Interviewer: The target is a bacterial glycosyl hydrolase family 31 C-terminal domain-containing protein: MAHLHEQFSATILQLANESAHTGESIVRHMDYVFPHLGYANIKDQFMLGDSILVAPVLAQGAVTKTIHFPAGNWQGDDGSVVIGPKIAVVNAPIERLPWYRRLK

The starting nanobody is: EVQLQESGGGLVQAGGSLRLSCAASGSSFSIYMMGWYRQAPGKQREVVAVIISPRFKAYVDSVKGRFTISRDNAKNTVYLQMNSLKPEDTAVYYCNVASFRYRGGTEWGKGTLVTVSS

Here is the predicted structure of the unmutated complex.
């Protein structure tokens, strides 16, 4: 668990630093990366680059999060793997920010 | 369009503390990630810390344990508490936000100078 957080932190910092040098946005709407899949109105999850899905828990006190997964294998910050396409409810305990990296 | 206003910089002796703040104002769009960056003389601007939510903050190794990033979503404001400052922290500090804006959805502030004397 701690190793996945460290890896994601390093990746996010690298993307932020690259964005500062190139001017390209690293925060992308789901519909931008995955067009024509019905994601146009999703405001509570986003992509970092092309391969990291982030789904912040917006409801106060919530311990679950409903996430729209595009096609692919998604490895979560909690070590789980979700195979898309699907809509899944995941556990989001108080200290978790759900994020998923697309595997090969 | 988003406007960024950094404040809180100044001259401080090594070991001291400063608290930077940056308010984002302007047109309505979602700000998903906020960050602090710095540019020392003769160097490129580099990331210092980023925040997505209270549940996720990331720091470069050189500031871990000394700097704390936080944000107030109601005010669209990001903070950087800087403790145990070192002369190597001397730089112009910039905030930035990330949104869905095309090309450079990263908005830059004008910066605030932090000078740490030995």
């Amino acid at each position: 668990m701690a190793h996945l957080h460290e890896q994601f932190s390093a990746t996010i910092l690298q993307l932020a630093n690259e964005s500062a040098h190139t001017g390209e946005s690293i925060v992308r709407h789901m519909d931008y990366v995955f067009p024509h899949l019905g994601y146009a109105n999703i405001k509570d999850q986003f992509m970092l680059g092309d391969s990291i899905l982030v789904a912040p828990v917006l409801a106060q006190g919530a311990v679950t999060k409903t996430i729209h997964f595009p096609a692919g294998n998604w490895q979560g910050d909690d070590g789980s793997v979700v195979i898309g396409p699907k809509i899944a409810v995941v556990n989001a305990p108080i200290e978790r920010l759900p994020w998923y990296r697309r595997l090969k | 369009e988003v406007q960024l206003q950094e404040s809180g910089g100044g001259l401080v002796q090594a070991g001291g503390s400063l608290r930077l703040s940056c308010a984002a104002s302007g047109s309505s769009f979602s700000i998903y990630m906020m960050g602090w960056y710095r540019q020392a003389p003769g160097k490129q601007r580099e990331v210092v810390a980023v925040i997505i939510s209270p549940r996720f903050k990331a720091y470069v190794d050189s500031v871990k344990g000394r700097f704390t990033i936080s944000r107030d979503n109601a005010k669209n404001t990001v903070y950087l508490q800087m403790n145990s400052l070192k002369p190597e922290d001397t730089a112009v500090y910039y905030c930035n936000v990330a949104s869905f804006r095309y090309r450079g959805g990263t908005e830059w502030g004008k910066g605030t100078l932090v000078t740490v004397s030995s």

Where do they meet?

Designer: The nanobody's framework lies against the target's helix at L13 to H21. CDR2 reaches target S9, I12 and L97, while CDR1 and CDR3 cover target I26 to H29 and F46. Numbering is sequential along each chain, not by an antibody scheme. All structures and all effects on binding are computed, not measured.

Interviewer: Taking the starting nanobody as the reference, what does Y32->R + R101->Y do?

Designer: Predicted binding is essentially unchanged. Like the tyrosine, binder R32 rests on target V27 and F46, and it adds a hydrogen bond to the target's K43 backbone. Binder position 101 goes from no lasting contact to merely brushing target H29.

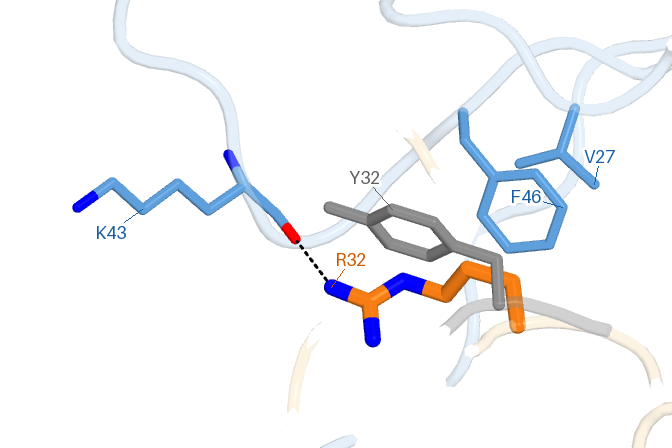
Y32->R beside target V27, K43 and F46, with the old side chain gray, the new one orange and target residues blue. Each close-up shows one of several predicted models, with close polar atoms joined by dashes; the discussion ignores those that don't recur across predictions.

Interviewer: What about V50->I + F56->G + S99->T + R101->A?

Designer: The predicted effect is neutral. Binder position 50 trades target I12 and L13 for A16, while 99 and 101 stay peripheral. Glycine gives up the phenylalanine's packing against target S9, I12, L97 and W99. New contacts elsewhere, including binder M33 with target V27, may compensate.

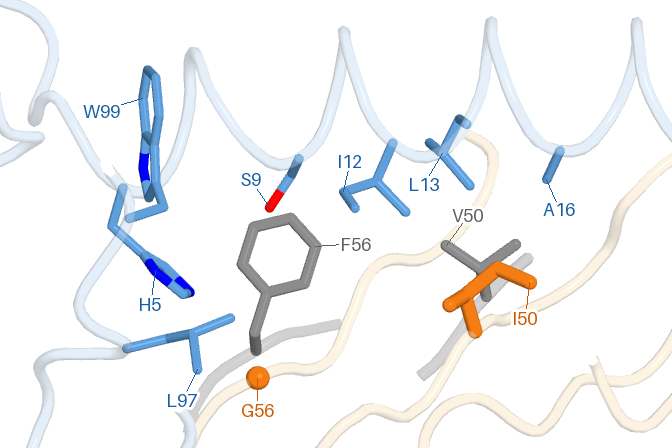
F56->G and V50->I near target I12, L13, A16 and L97.

Interviewer: And Y32->F + R55->H + Y59->F + F100->S?

Designer: Predicted binding holds about level. The first three changes largely preserve their contacts. Binder S100 keeps only target H29, losing V27, R28 and F46, but binder F32 still covers V27 and F46, which may soften the loss.

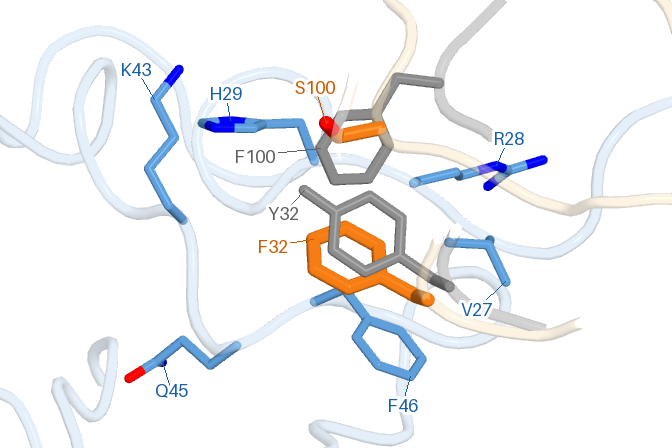
Y32->F and F100->S near target V27, H29 and F46.

Interviewer: How does M33->R + R55->S + F56->Y + Y59->G fare?

Designer: It is a far poorer predicted binder, and cannot be placed reliably on the target. Binder M33 normally meets target I26, so a charge there may be disruptive, but without a dependable structure no single change can be blamed.

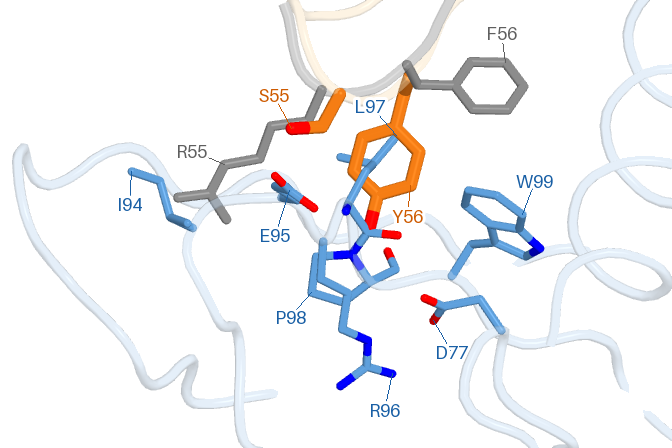
F56->Y and R55->S laid onto the earlier pose, near target I94, E95, L97 and W99.

Interviewer: What happens with F56->Y + A98->E?

Designer: The pair is expected to help, and this design becomes the reference. Binder Y56 keeps target L97 and W99, exchanges S9 and I12 for H5 and F8, and hydrogen-bonds to W99. Where alanine only touched target V27, binder E98 lies along S25 to V27 and hydrogen-bonds to the I26 and V27 backbone. A carboxylate suits a loop's exposed backbone NH groups, though either change could supply the gain.

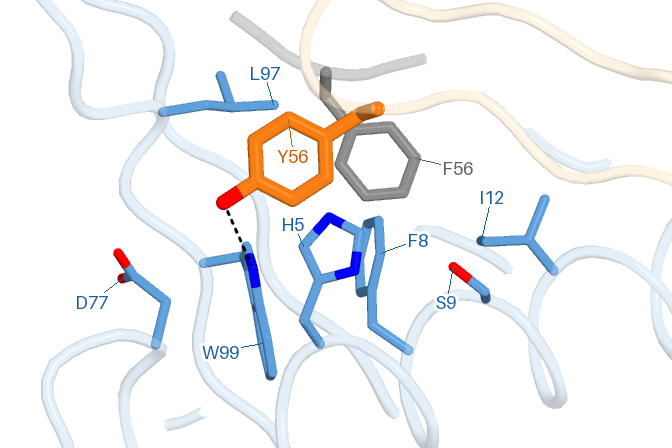
F56->Y among target H5, F8, L97 and W99.

Interviewer: With those in place, what about S53->H + R103->P?

Designer: This is predicted to bind more tightly, so both are carried into the reference. Neither old residue has a lasting contact. Binder H53 now meets target L97, while binder P103 sits against the target's Y32 and forms a backbone-to-backbone hydrogen bond with its H29. Proline may hold CDR3 in a suitable shape.

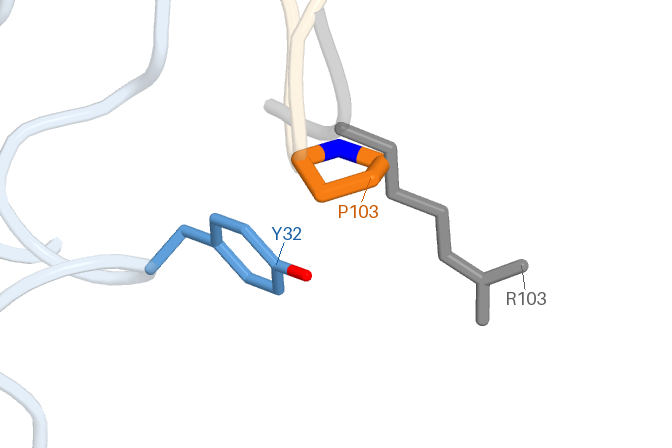
R103->P beside target Y32.

Interviewer: And Y32->D + M33->L + E98->Q + G104->R?

Designer: Predicted binding stays about the same, and the reference stands. Binder D32 keeps target V27 and F46, L33 trades target I12 for V27, and position 104 remains marginal. Binder Q98 preserves the hydrogen bonds to the target's I26 and V27 backbone, suggesting that hydrogen bonding matters more there than charge.

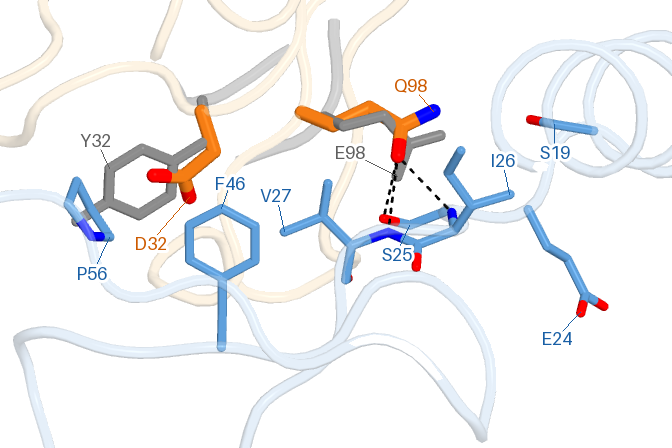
E98->Q and Y32->D near target S25, I26, V27 and F46.

Interviewer: What does I52->N + E98->V do?

Designer: It is computed to be strongly unfavorable. Binder I52 fits against target F46, L48 and L97, whereas polar asparagine only grazes F8 and L97. Binder V98 touches target V27, but its side chain cannot hydrogen-bond to the loop. Both losses plausibly contribute.

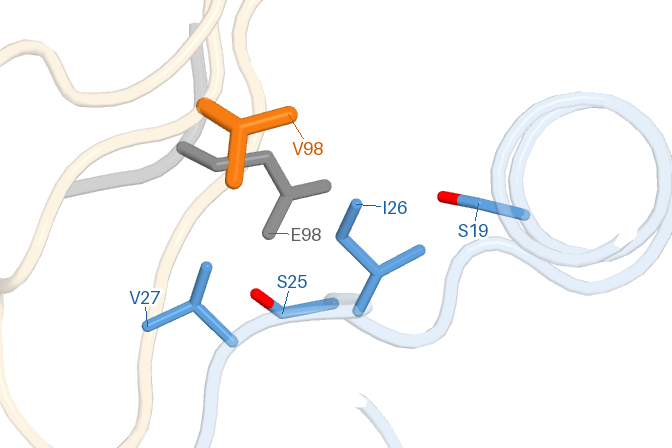
E98->V beside target S25, I26 and V27.

Interviewer: How about F100->Y + T106->Y?

Designer: The predicted effect is negative. Binder Y100 keeps the phenylalanine's contacts and adds hydrogen bonds to target H29 and the I42 backbone. Binder Y106 extends from target S25 to G23 and E24, hydrogen-bonding to the G23 backbone. These added contacts do not explain the decline.

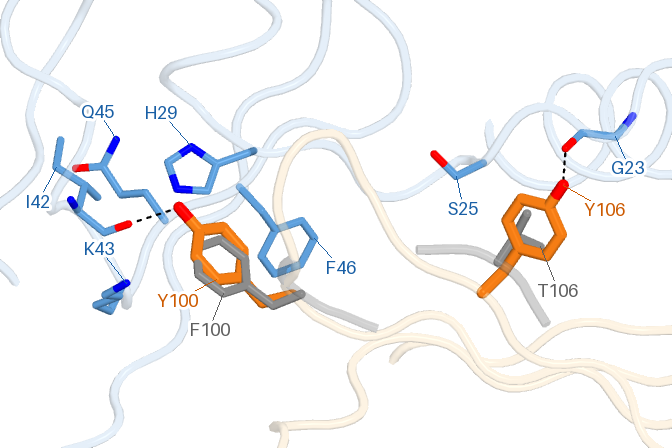
F100->Y and T106->Y near target G23, S25, H29, I42 and F46.

Interviewer: And Y56->D + E98->W?

Designer: That combination is expected to hurt. Binder D56 hydrogen-bonds to target H5 and still touches F8, but loses L97 and W99. Binder W98 covers target I26 and V27 without bonding to their backbone. Bulk seems a poor substitute for those bonds.

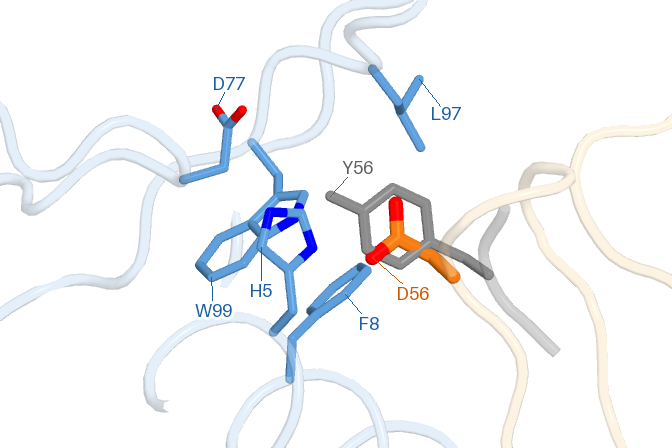
Y56->D near target H5, F8, L97 and W99.

Interviewer: What is the outcome for Y56->Q + Y102->I + P103->R + T106->Y?

Designer: It is predicted to bind much more weakly. Binder Q56 loses target H5 and W99, and binder I102 gives up the tyrosine's contacts with target H29, D31 and Y32. Binder R103 hydrogen-bonds to target Y32 but lacks the backbone bond to H29, while Y106 hardly reaches target G23. Both CDR2 and CDR3 appear to loosen.

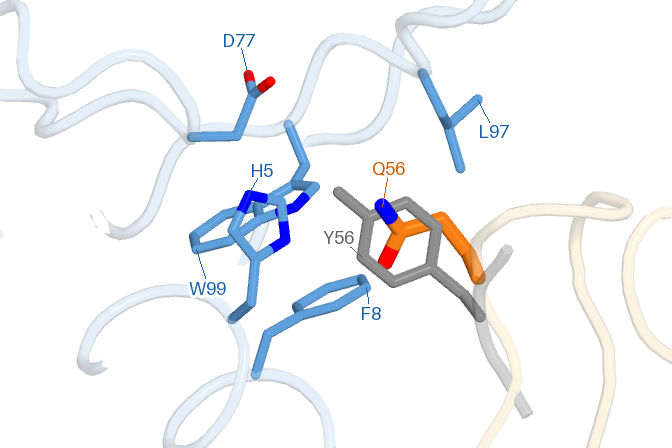
Y56->Q near target H5, F8, L97 and W99.

Interviewer: And for R55->I + Y56->G + Y102->F + P103->E?

Designer: The predicted effect is strongly negative, and the nanobody shifts on the target. Binder G56 and E103 lose the contacts of the tyrosine and proline. Binder I55 moves onto target F8, L48, I52 and W99, and F102 meets target R28 and H29. That new packing apparently cannot make up the loss.

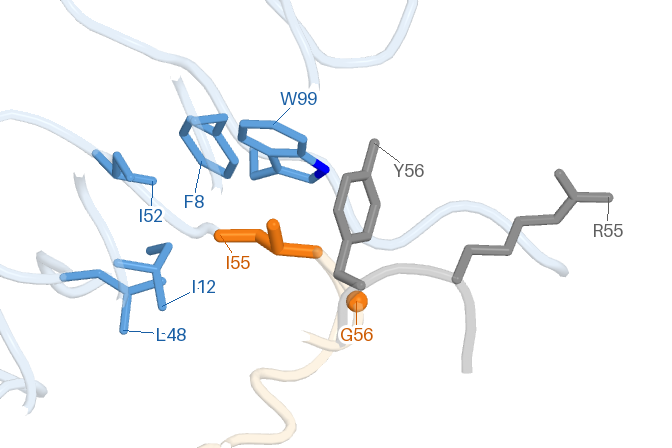
R55->I and Y56->G near target F8, L48, I52 and W99, with the old binder laid onto the new pose.

Interviewer: What does Y56->F + Y102->L give?

Designer: A poorer predicted binder. Binder F56 contacts target F8, I12 and L97, but loses H5 and the hydrogen bond to W99. Binder L102 lets go of target H29, D31 and Y32. The tyrosine hydroxyl at 56 may matter, though this pair does not isolate it.

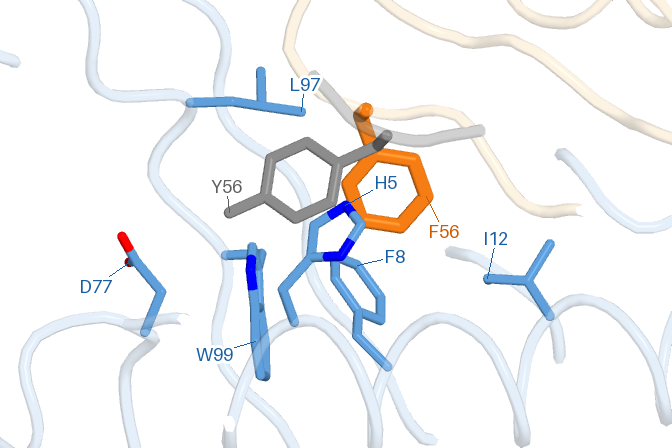
Y56->F among target F8, I12, L97 and W99.

Interviewer: How does H53->F + Y102->P + G105->R + T106->N fare?

Designer: It is computed to be favorable, and all four changes enter the reference. Binder position 53 moves from target L97 to P56 and L58, nonpolar partners that suit phenylalanine. Binder N106 replaces simple contact with target S25 by hydrogen bonds to S19 and the E24 backbone. Binder P102 keeps only target H29 but may stiffen CDR3, and position 105 stays marginal. The credit cannot be divided among them.

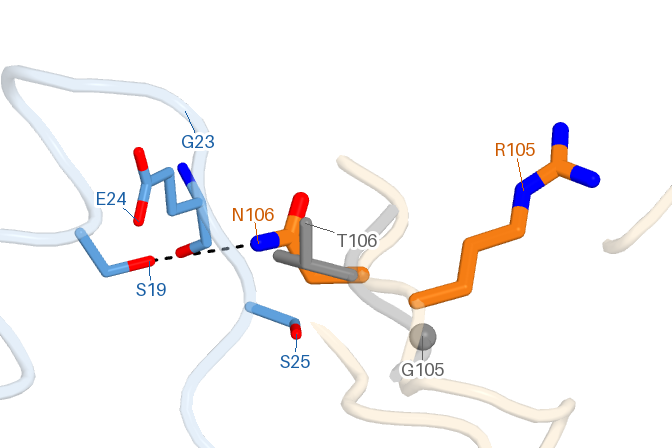
T106->N and G105->R near target S19, G23, E24 and S25.

Interviewer: From there, what about R55->V + E98->K + F100->Y + P102->G?

Designer: This is expected to hurt greatly. Binder V55 loses a hydrogen bond to the target's I94 backbone, and K98 loses those to I26 and V27, as lysine's amine cannot accept from backbone NH groups. Binder Y100 leaves target H29, K43 and F46. The backbone bond to target H29 passes from binder P103 to G102, suggesting a rearranged loop.

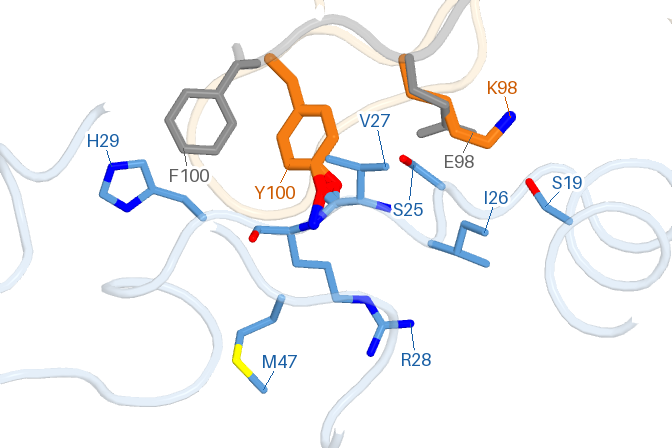
F100->Y and E98->K near target I26, V27, R28 and H29.

Interviewer: And Y32->R + P54->V + P102->V + R105->T?

Designer: Predicted binding is weaker. Binder R32 keeps target F46 but loses P56 and the bond to the K43 backbone, while 54 and 105 contribute little either way. Binder V102 still touches target H29, yet P103 and N106 each lose a bond to the target's backbone. Since R32 is tolerated in the earlier design, altered CDR3 shape is a plausible cause.

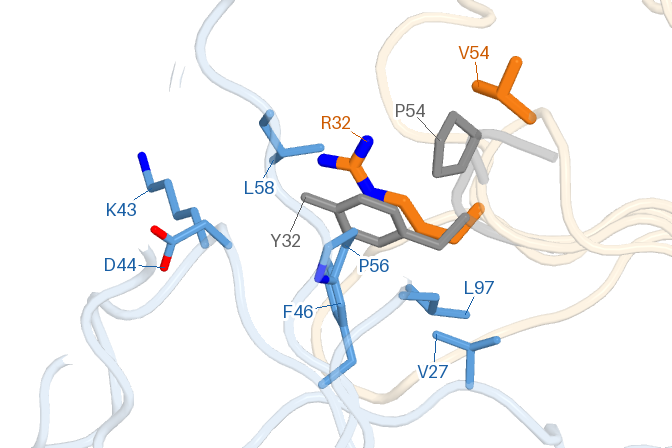
Y32->R and P54->V near target V27, K43, F46 and L97.

Interviewer: What happens with F53->G + R55->V?

Designer: They are computed to be unfavorable. Neither new residue keeps a lasting contact, so the ring against target P56 and L58 and the hydrogen bond to the target's I94 backbone both disappear. The smaller residues probably cannot reach.

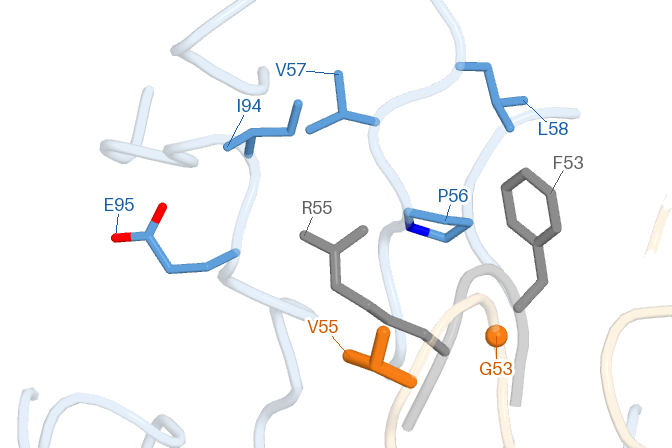
R55->V and F53->G near target P56, L58 and I94.

Interviewer: And F53->L + Y56->E + Y59->S + P102->I?

Designer: This is predicted to bind more weakly. Binder L53 leaves target P56 and L58, and E56 still bonds to target H5 but loses I12 and the bond to S9. Position 59 remains peripheral. Binder I102 loses target H29, and P103's backbone bond goes too, again hinting that proline at 102 supports its neighbor.

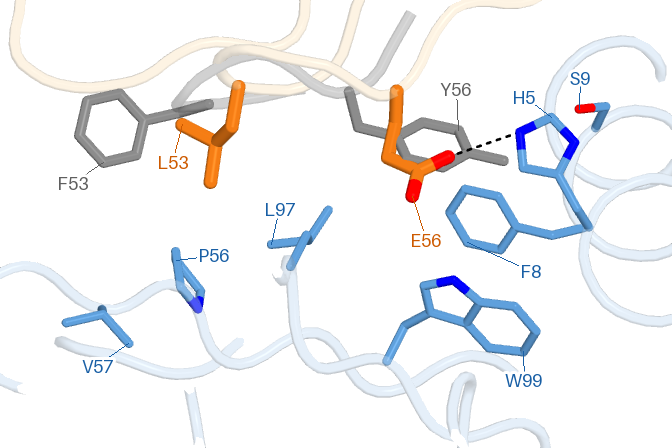
Y56->E and F53->L near target H5, F8, S9, P56 and L97.

Interviewer: Which design is best overall?

Designer: The current reference, a far better predicted binder than the start, with a confidently modelled interface. It carries S53->F + F56->Y + A98->E + Y102->P + R103->P + G105->R + T106->N, and its sequence is: EVQLQESGGGLVQAGGSLRLSCAASGSSFSIYMMGWYRQAPGKQREVVAVIIFPRYKAYVDSVKGRFTISRDNAKNTVYLQMNSLKPEDTAVYYCNVESFRPPGRNEWGKGTLVTVSS

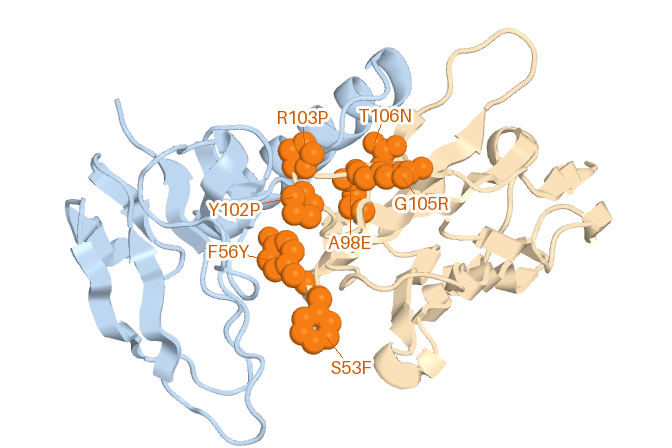
The final complex, with the target pale blue, the binder pale orange and side chains that differ from the start as orange spheres.

Interviewer: So what does this target want from a binder?

Designer: The predictions favor nonpolar packing combined with hydrogen bonds to exposed backbone, though changes came in groups, so individual roles are inferred. In CDR2, they favor isoleucine at 52 against target I12 and L97, phenylalanine at 53 against target P56 and L58, and tyrosine at 56, whose ring covers target F8 while its hydroxyl offers hydrogen bonds. Binder R55 reaches the target's I94 backbone.

In CDR3, they favor glutamate or glutamine at 98 for the target's I26 and V27 backbone, prolines at 102 and 103 beside target H29, and asparagine at 106 for target S19 and E24. Binder Y32 and F100 cover target F46, though both tolerate some substitution. Framework Y37, R45, V47 and W108 support the interface along the target's helix.

The predictions argue against valine, tryptophan or lysine at 98, a polar residue at 52, shrinking F53, replacing Y56 or the CDR3 prolines once present, and tyrosine at 100 or 106. Extra contacts alone do not guarantee better predicted binding.